Mutating an antibody Fv against a plant C2 domain protein

The target is a C2 domain-containing protein from flowering plants (Mesangiospermae), possibly one domain of a longer chain. The site spans a face of beta strands and nearby loops, mixing charged, polar and hydrophobic side chains.

Target sequence: MGKGVLEVNLVDAKGLSGNDFLDKIDPYVIVKYRSQERKSSVAHDQGRNPCWNEVFRFRINSSAANVQHKLVLRIMEHDHFSSDDFLGEATIDVTDIISLGTENGSYQMRPAKHSVVLADNTYHGEIRVGVTFTAAKVQKQTLQHVF

Starting antibody Fv: VH: QVQLQESGAELVRPGASVKLSCKASGYTVTFLDFNWVKQRPGQGLEWIGNIDTVIGSTNYNQKFKDKATLTVDKSSNTAYIQLSSPTSEDSAVYYCTRIYEDVTYWGQGTTLTVSA VL: DIQLTQSPALMSASPGEKVTMTCSASSSSDDVYWYQQKPRSSPKPWIYLIDSLASGVPARFSGSGSGTSYSLTISSMEAEDAATYYCQQYLDDLSTFGGGTKLELK

Co-folded model of the target and the binder:
Amino acid sequence: MGKGVLEVNLVDAKGLSGNDFLDKIDPYVIVKYRSQERKSSVAHDQGRNPCWNEVFRFRINSSAANVQHKLVLRIMEHDHFSSDDFLGEATIDVTDIISLGTENGSYQMRPAKHSVVLADNTYHGEIRVGVTFTAAKVQKQTLQHVF
Amino acid sequence: QVQLQESGAELVRPGASVKLSCKASGYTVTFLDFNWVKQRPGQGLEWIGNIDTVIGSTNYNQKFKDKATLTVDKSSNTAYIQLSSPTSEDSAVYYCTRIYEDVTYWGQGTTLTVSA
Amino acid sequence: DIQLTQSPALMSASPGEKVTMTCSASSSSDDVYWYQQKPRSSPKPWIYLIDSLASGVPARFSGSGSGTSYSLTISSMEAEDAATYYCQQYLDDLSTFGGGTKLELK
């Protein structure tokens, strides 16, 4: 039955926290959908306002509306001399995007800002993310019969 | 390439607490969750729980909630499982695992034997 | 409360036969994995996310499934395929394994 691809456009972040004013932070993002996980490039020397402009793709094999679909973006700081630090995370509910895309063939949410939540549940900074869902079955079945 | 190196085989007496370790190494992978899996001789796989390397939060299979304690040392990228009050039921191979780019990586397993 | 039931628990196949084993879940999820395990070895990733083959897995293997029913299929049995196969599902930060299907060469 219905399948699709969830495309996540990781654009940028602003106002991230950082502990070391002497060094610029080197942020990267772990993008997680259920057990599927992707890692962005490190935004070297970009500090608290990094830009990635990277797209990540996740498979959806059950696009039914009875399942909650959450996208987690975890922001980390790369450090050469110690373990990487947690800068916060954002959670995006993509259930409606998947439902609308299943119904209409595709659905796109333009890049929007999401609040970054720290380990202590306070807000600090924002991350800008676009999300597109494309249902696969309509286009693939048609093409398979044409050859 | 993700590598998971588990601690060596252990022989313990009943009731003597034991702590097993799993060190992750390899290319670019420092903040993924650790999962622990138990397999008794001739039996299937049981998921014990996981631990978030970054914030230390845990999720447990209810069966193991009072048996296993998961911890992590972030600076060494090493996960630990401590088994309280071991009995012969705890004799098994213990695996650590991580998912990276949709693929599950397995440690070599640690054999725990709880003597009578 | 994830529950996975694998069937059959034990099966045999001759070389060249088609083999199908199933994994039934209590809840639907995209996060279904299959592992191959041979004696004295760690489980090996075999199929991930229902139908994607892990690196090095022969093309005679396939995975399928939807809703709560998932299958691993071998199009033509080979002697090296004799092993125990486990399914695993993740849901809501918890996980469980199926009981396993032991596949023997006939």

All structures here are computed, and each verdict on binding comes from assessing the modelled interface, not from measurement. Residues are numbered sequentially along each chain. Each design is built from and compared with the reference, the best design so far, beginning with the starting Fv.

1. What does heavy-chain V54I do in CDR-H2? Predicted affinity is about the same. Valine lies against target Arg74 and Phe86, while isoleucine rests on Met76 and Phe86, apparently an even trade within one patch. Light-chain Tyr33 also stops packing against target Ser35. The starting Fv remains the reference.

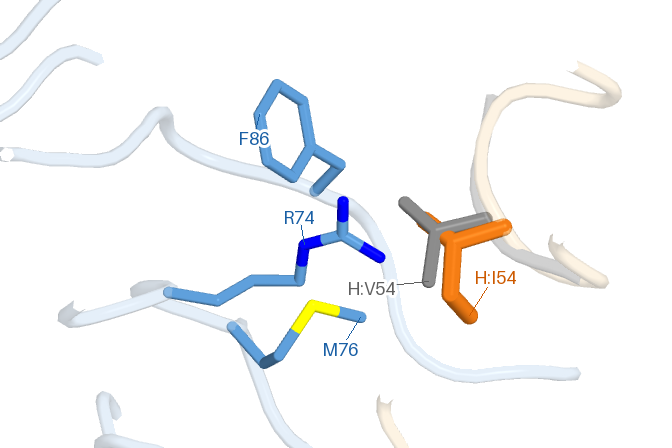
Heavy-chain V54I, with the old side chain in gray, the new one in orange and target Arg74, Met76 and Phe86 in blue. The close-ups each come from a single predicted structure, whose polar contacts are dashed; the discussion ignores those that don't recur across predictions.

2. How does heavy-chain F31I/light-chain S28I fare, in the first CDR of each chain? It leaves predicted affinity essentially level and is not kept. Phenylalanine covers target Ile30, Met76 and Asp84, whereas the smaller isoleucine reaches only Met76. Light-chain position 28 gives up its hydrogen bond to target Ser62 and merely grazes Ser62 and Ala64. The contacts do not explain why these losses cost so little.

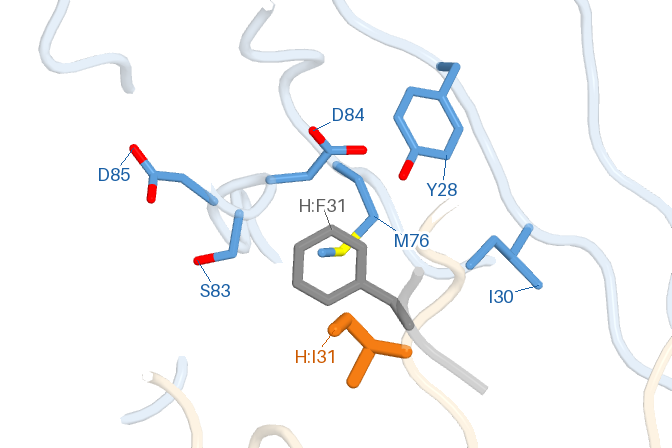
Heavy-chain F31I beside target Tyr28, Ile30, Met76 and Asp84.

3. What follows from heavy-chain D52F/D102S, in CDR-H2 and CDR-H3? Predicted affinity is far lower, and the reference stands. Asp52 normally forms a salt bridge with target Arg74, and Asp102 with target Arg38. Neither replacement can be placed reliably in the model. Removing both charge pairs is a likely cause, though their shares cannot be separated.

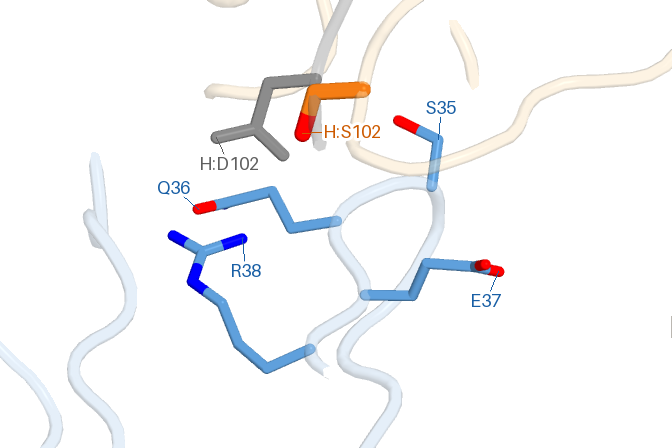
Heavy-chain D102S with target Ser35, Gln36, Glu37 and Arg38.

4. Does heavy-chain V54T/light-chain Y48F make a difference? Predicted affinity hardly moves, so neither mutation is retained. Threonine, shaped much like valine, hydrogen-bonds to target Arg74 and stays packed against it, while exchanging Phe86 for Met76. Light-chain framework position 48 only brushes target Arg59 with either ring, so its hydroxyl seems to matter little.

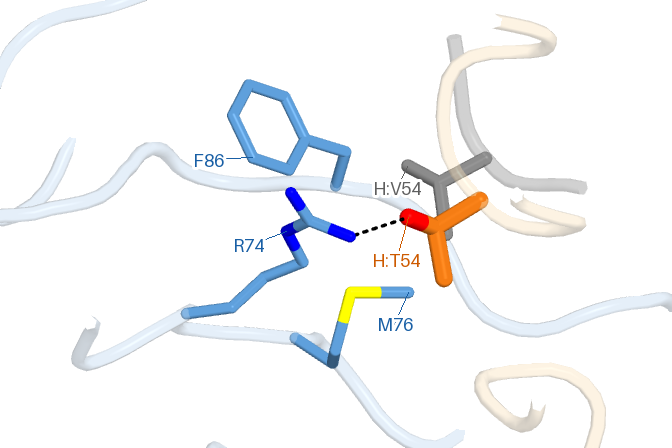
Heavy-chain V54T near target Arg74, Met76 and Phe86.

5. What happens with light-chain D30Q in CDR-L1? The design has similar predicted affinity, and the reference is unchanged. Aspartate makes a salt bridge with target Arg34, touches Ile60 and Asn61, and hydrogen-bonds to the backbone of Asn61 and Ser62. Glutamine instead hydrogen-bonds to target Tyr33 and Arg34 and lies against Arg34, Asn61 and Ser62. A negative charge here appears dispensable.

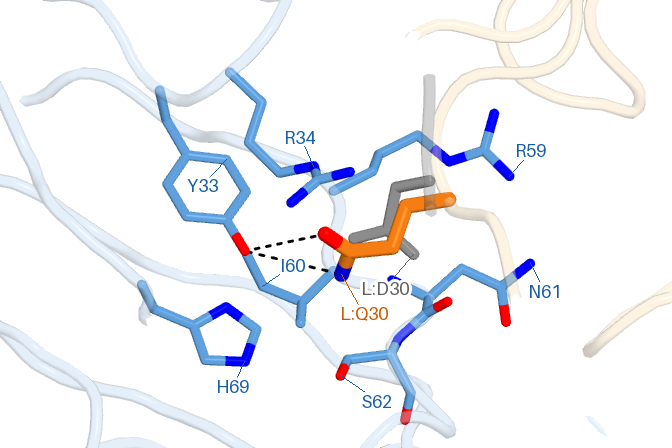
Light-chain D30Q among target Tyr33, Arg34, Asn61 and Ser62.

6. And heavy-chain D52E/light-chain I50K, in the second CDR of each chain? The pair gives much lower predicted affinity and is dropped. Glutamate keeps the salt bridge with target Arg74, and lysine, like isoleucine, meets target Asn61. Elsewhere, heavy-chain Val54 loses target Arg74 and light-chain Asp30 loses target Ile60. These modest changes do not fully explain the fall. The longer acid may shift the fit, or lysine may be unwelcome near target Arg59.

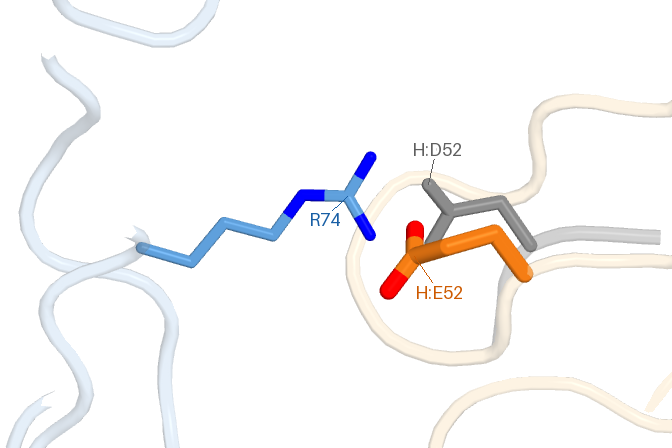
Heavy-chain D52E with target Arg74.

7. What is the effect of light-chain D30G? Predicted affinity is higher, and this design becomes the reference. The aspartate's salt bridge with target Arg34 and its other side-chain contacts disappear, leaving a hydrogen bond from the glycine backbone to target Asn61. Contacts alone do not account for the gain. Being small and flexible, glycine may let CDR-L1 settle against the target loop without the cost of stripping water from a polar side chain.

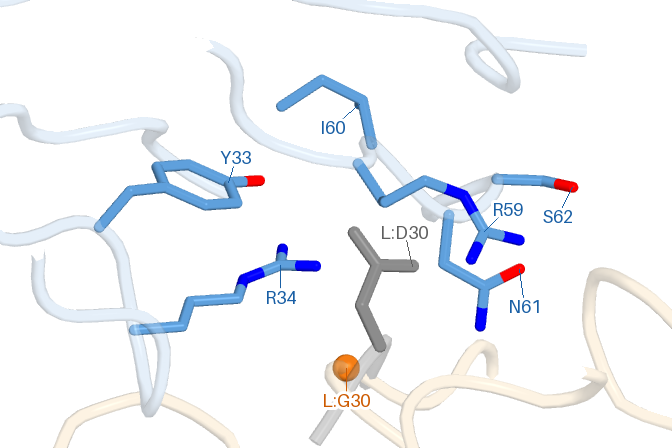
Light-chain D30G beside target Arg34, Ile60, Asn61 and Ser62.

8. How does heavy-chain F31R/light-chain Y90Q compare? Its predicted affinity is lower, so the reference holds. Phe31 now lies on target Ile30 and Glu37, and arginine keeps only Ile30. In CDR-L3, Tyr90 rests on target Ser35, which glutamine scarcely reaches. Light-chain Leu91 gains contact with target Val67, but the loss of either aromatic ring could outweigh that.

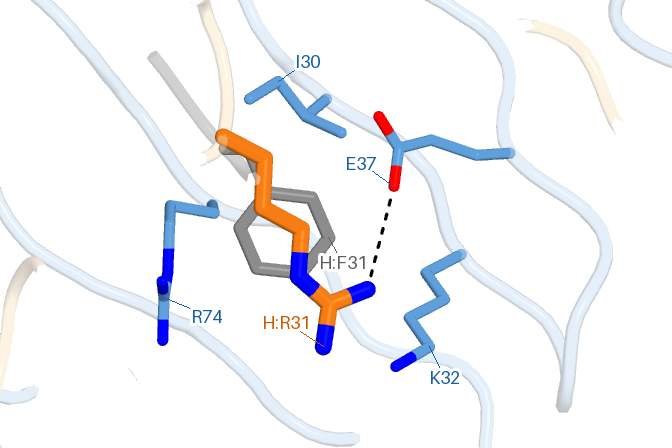
Heavy-chain F31R near target Ile30, Lys32, Glu37 and Arg74.

9. What comes of light-chain L91D/D93Y in CDR-L3? There is no clear change in predicted affinity, and the pair is set aside. Leucine's contact with target Arg34 goes, and aspartate finds no lasting partner. Position 93, previously free of the target, only skims Lys70 as tyrosine. New contacts may compensate: heavy-chain Leu32 meets target Glu37, light-chain Ser28 hydrogen-bonds to target Ser62, and light-chain Asp31 forms a salt bridge with target Arg34.

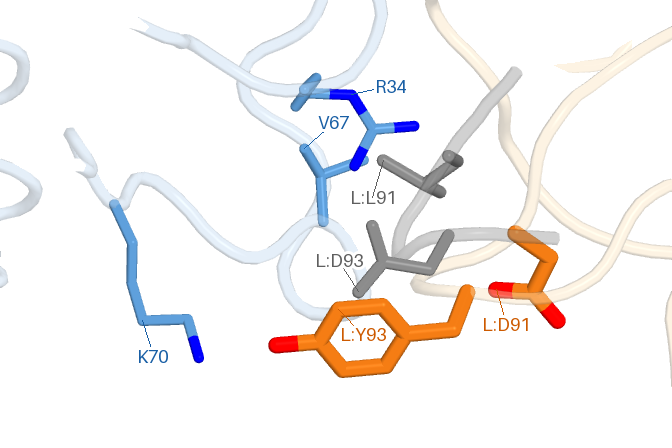
Light-chain L91D/D93Y with target Arg34, Val67 and Lys70.

10. Where does light-chain D51G/L91I lead? It leads to lower predicted affinity and is not adopted. In CDR-L2, glycine removes the salt bridge from Asp51 to target Arg59, while isoleucine at 91 loses leucine's contact with target Arg34. The salt bridge is the likelier cause, since design 9 tolerates losing the leucine, but neither mutation is tested alone.

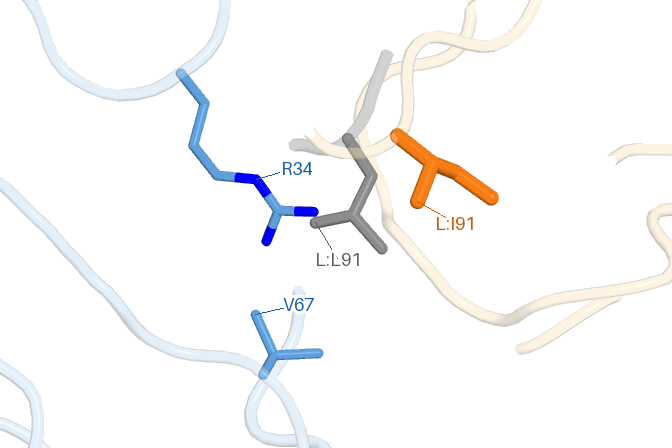
Light-chain L91I beside target Arg34 and Val67.

11. What about heavy-chain D102K/light-chain L91M, in the third CDR of each chain? Predicted affinity comes out lower, leaving the reference in place. Lysine gives up the salt bridge with target Arg38 and just grazes Phe147, while methionine moves from target Arg34 to Asn66. Light-chain Ser29, Asp31 and Tyr90 gain polar contacts with target Arg34. Reversing the charge opposite Arg38 plausibly costs more than these return.

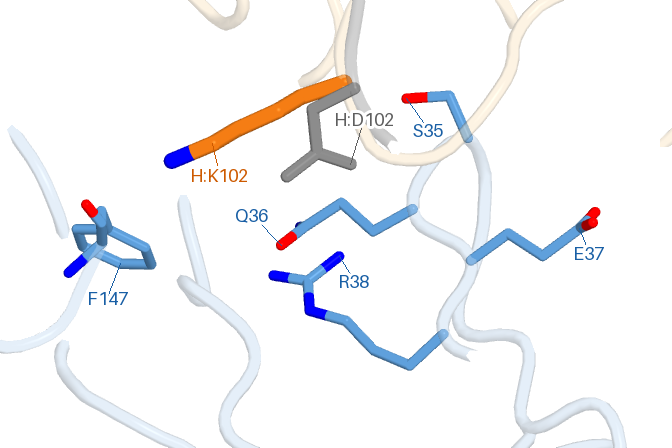
Heavy-chain D102K with target Gln36, Arg38 and Phe147.

12. How does the Fv respond to heavy-chain F31R/light-chain G30N? Predicted affinity is sharply lower, and both mutations are discarded. Arginine loses phenylalanine's contact with target Ile30 and forms a salt bridge with Glu37, but also sits near the positive Lys32. Asparagine touches target Asn61 without glycine's backbone hydrogen bond. Charge repulsion and a poorer CDR-L1 fit may both contribute.

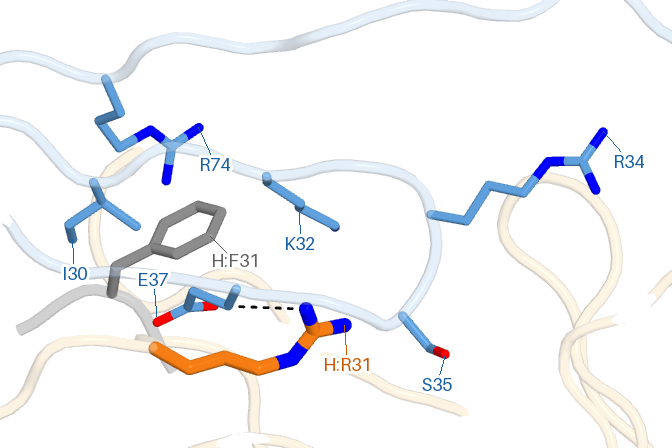
Heavy-chain F31R among target Ile30, Lys32 and Glu37.

13. What does heavy-chain V54L bring? Lower predicted affinity, so valine stays. In the reference it touches target Met76 and Phe86, whereas leucine keeps only Met76, although heavy-chain Phe31 gains target Tyr28 and Asp84. Isoleucine and threonine, tolerated in the starting Fv, share valine's branching at the beta carbon. That shape may matter more than the Phe86 contact, which threonine also lacks.

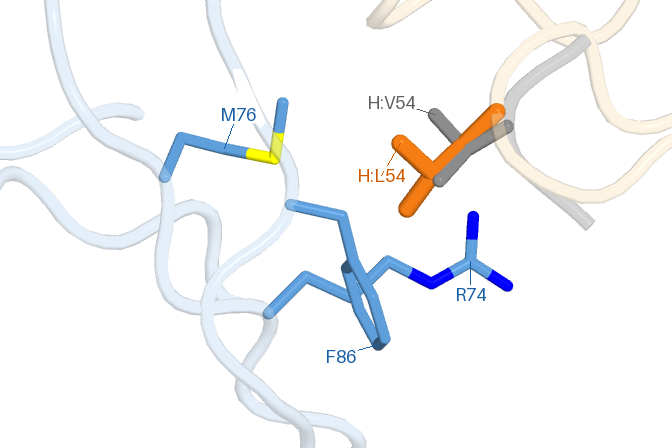
Heavy-chain V54L beside target Arg74, Met76 and Phe86.

14. How does heavy-chain F31Q/D102Y turn out? Predicted affinity is lower than for the reference, which is retained. Glutamine stays on target Ile30, leaves Glu37, and hydrogen-bonds to Tyr28 and Asp84. Tyrosine lies along target Gln36, Arg38 and Phe147, replacing the Arg38 salt bridge with a hydrogen bond. The added contacts apparently cannot make up for the lost charge pair, the lost ring at 31, or both.

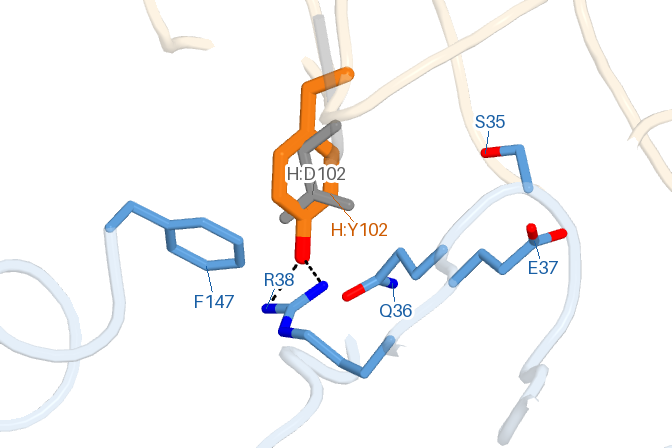
Heavy-chain D102Y near target Gln36, Arg38 and Phe147.

15. What results from heavy-chain F31W/light-chain S28I? The design has higher predicted affinity and becomes the reference, with light-chain D30G still in place. Tryptophan keeps target Ile30 and meets Lys39 instead of Glu37. Isoleucine trades serine's hydrogen bond to the target Ala64 backbone for packing across Ser63 and Ala64, and light-chain Tyr90 gains target Arg34. Both larger side chains may bury more nonpolar surface. Design 2 contains S28I with a different partner and background, so it cannot settle the credit.

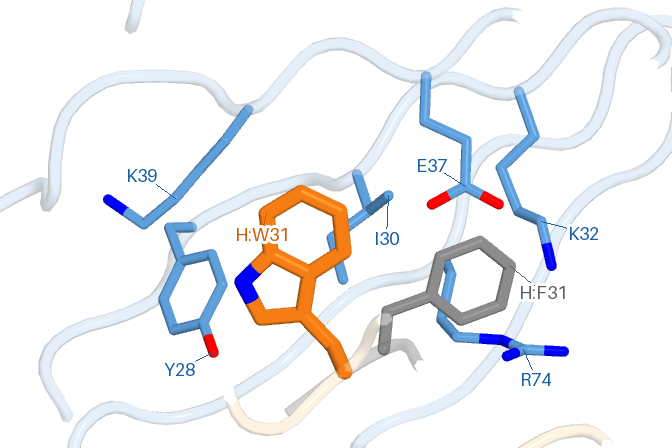
Heavy-chain F31W with target Ile30, Glu37 and Lys39.

16. What does light-chain G30L change? Predicted affinity is lower, and glycine is kept. Leucine loses the backbone hydrogen bond to target Asn61 and only brushes Arg34 and Asn61. Light-chain Asp31 and Gly65 lose their hydrogen bonds to target Gln36 and Lys3, respectively, and light-chain Tyr90 comes off target Arg34. These scattered losses suggest that bulk here disturbs how the light chain sits.

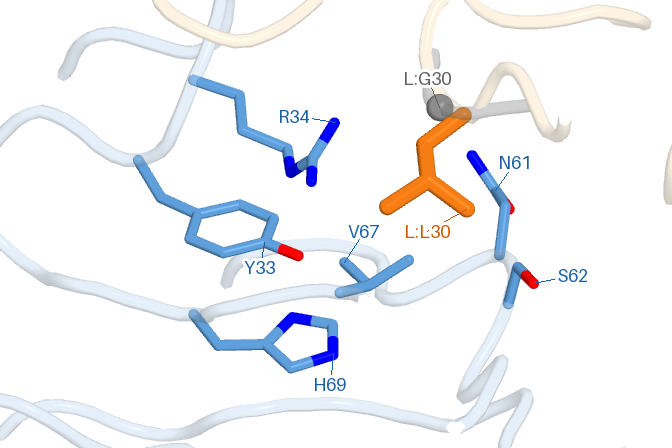
Light-chain G30L among target Arg34, Asn61 and Ser62.

17. How does heavy-chain W31D/light-chain L91Y perform? It shows lower predicted affinity, and the reference stands. Aspartate still touches target Ile30 but loses Lys39 and puts a negative charge near Glu37. Tyrosine hardly reaches target Arg34, where leucine covers both Arg34 and Val67. Framework contacts also go, from heavy-chain Lys74 to target Ser83 and from light-chain Gly65 to target Lys3. Repulsion and reduced packing are both plausible causes.

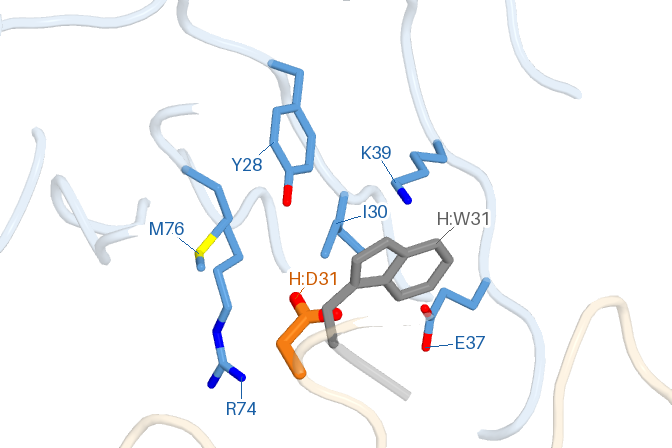
Heavy-chain W31D beside target Ile30, Glu37 and Lys39.

The best design overall is design 15, which carries heavy-chain F31W and light-chain S28I/D30G. Its predicted affinity is far higher than that of the starting Fv, and its interface is modelled with confidence.

Final sequence: VH: QVQLQESGAELVRPGASVKLSCKASGYTVTWLDFNWVKQRPGQGLEWIGNIDTVIGSTNYNQKFKDKATLTVDKSSNTAYIQLSSPTSEDSAVYYCTRIYEDVTYWGQGTTLTVSA VL: DIQLTQSPALMSASPGEKVTMTCSASSISGDVYWYQQKPRSSPKPWIYLIDSLASGVPARFSGSGSGTSYSLTISSMEAEDAATYYCQQYLDDLSTFGGGTKLELK

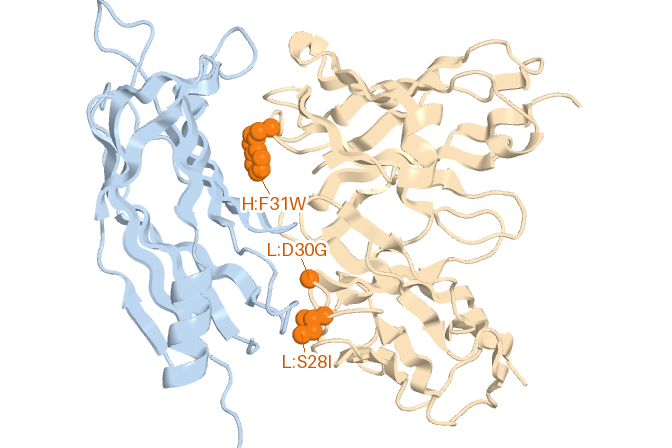
The final complex, with the target in pale blue, the Fv in pale orange and the side chains that differ from the start as orange spheres.

For this target, the predictions favor aspartates facing three arginines: heavy-chain Asp52 with target Arg74, heavy-chain Asp102 with target Arg38, and light-chain Asp51 with target Arg59. Every design that alters one has lower predicted affinity, though always alongside another mutation. Light-chain Asp31, Tyr33, Tyr90 and Leu91 add contacts around target Arg34 and Ser35.

They also favor glycine at light-chain 30 beside target Asn61, and a beta-branched residue at heavy-chain 54 near target Met76. A large aromatic at heavy-chain 31 over target Ile30 is favored together with isoleucine at light-chain 28 against target Ser63 and Ala64. The models argue against leucine at light-chain 30 or heavy-chain 54 and, less directly, against charged or polar replacements at heavy-chain 31, where target Lys32 and Glu37 can repel a charge of either sign.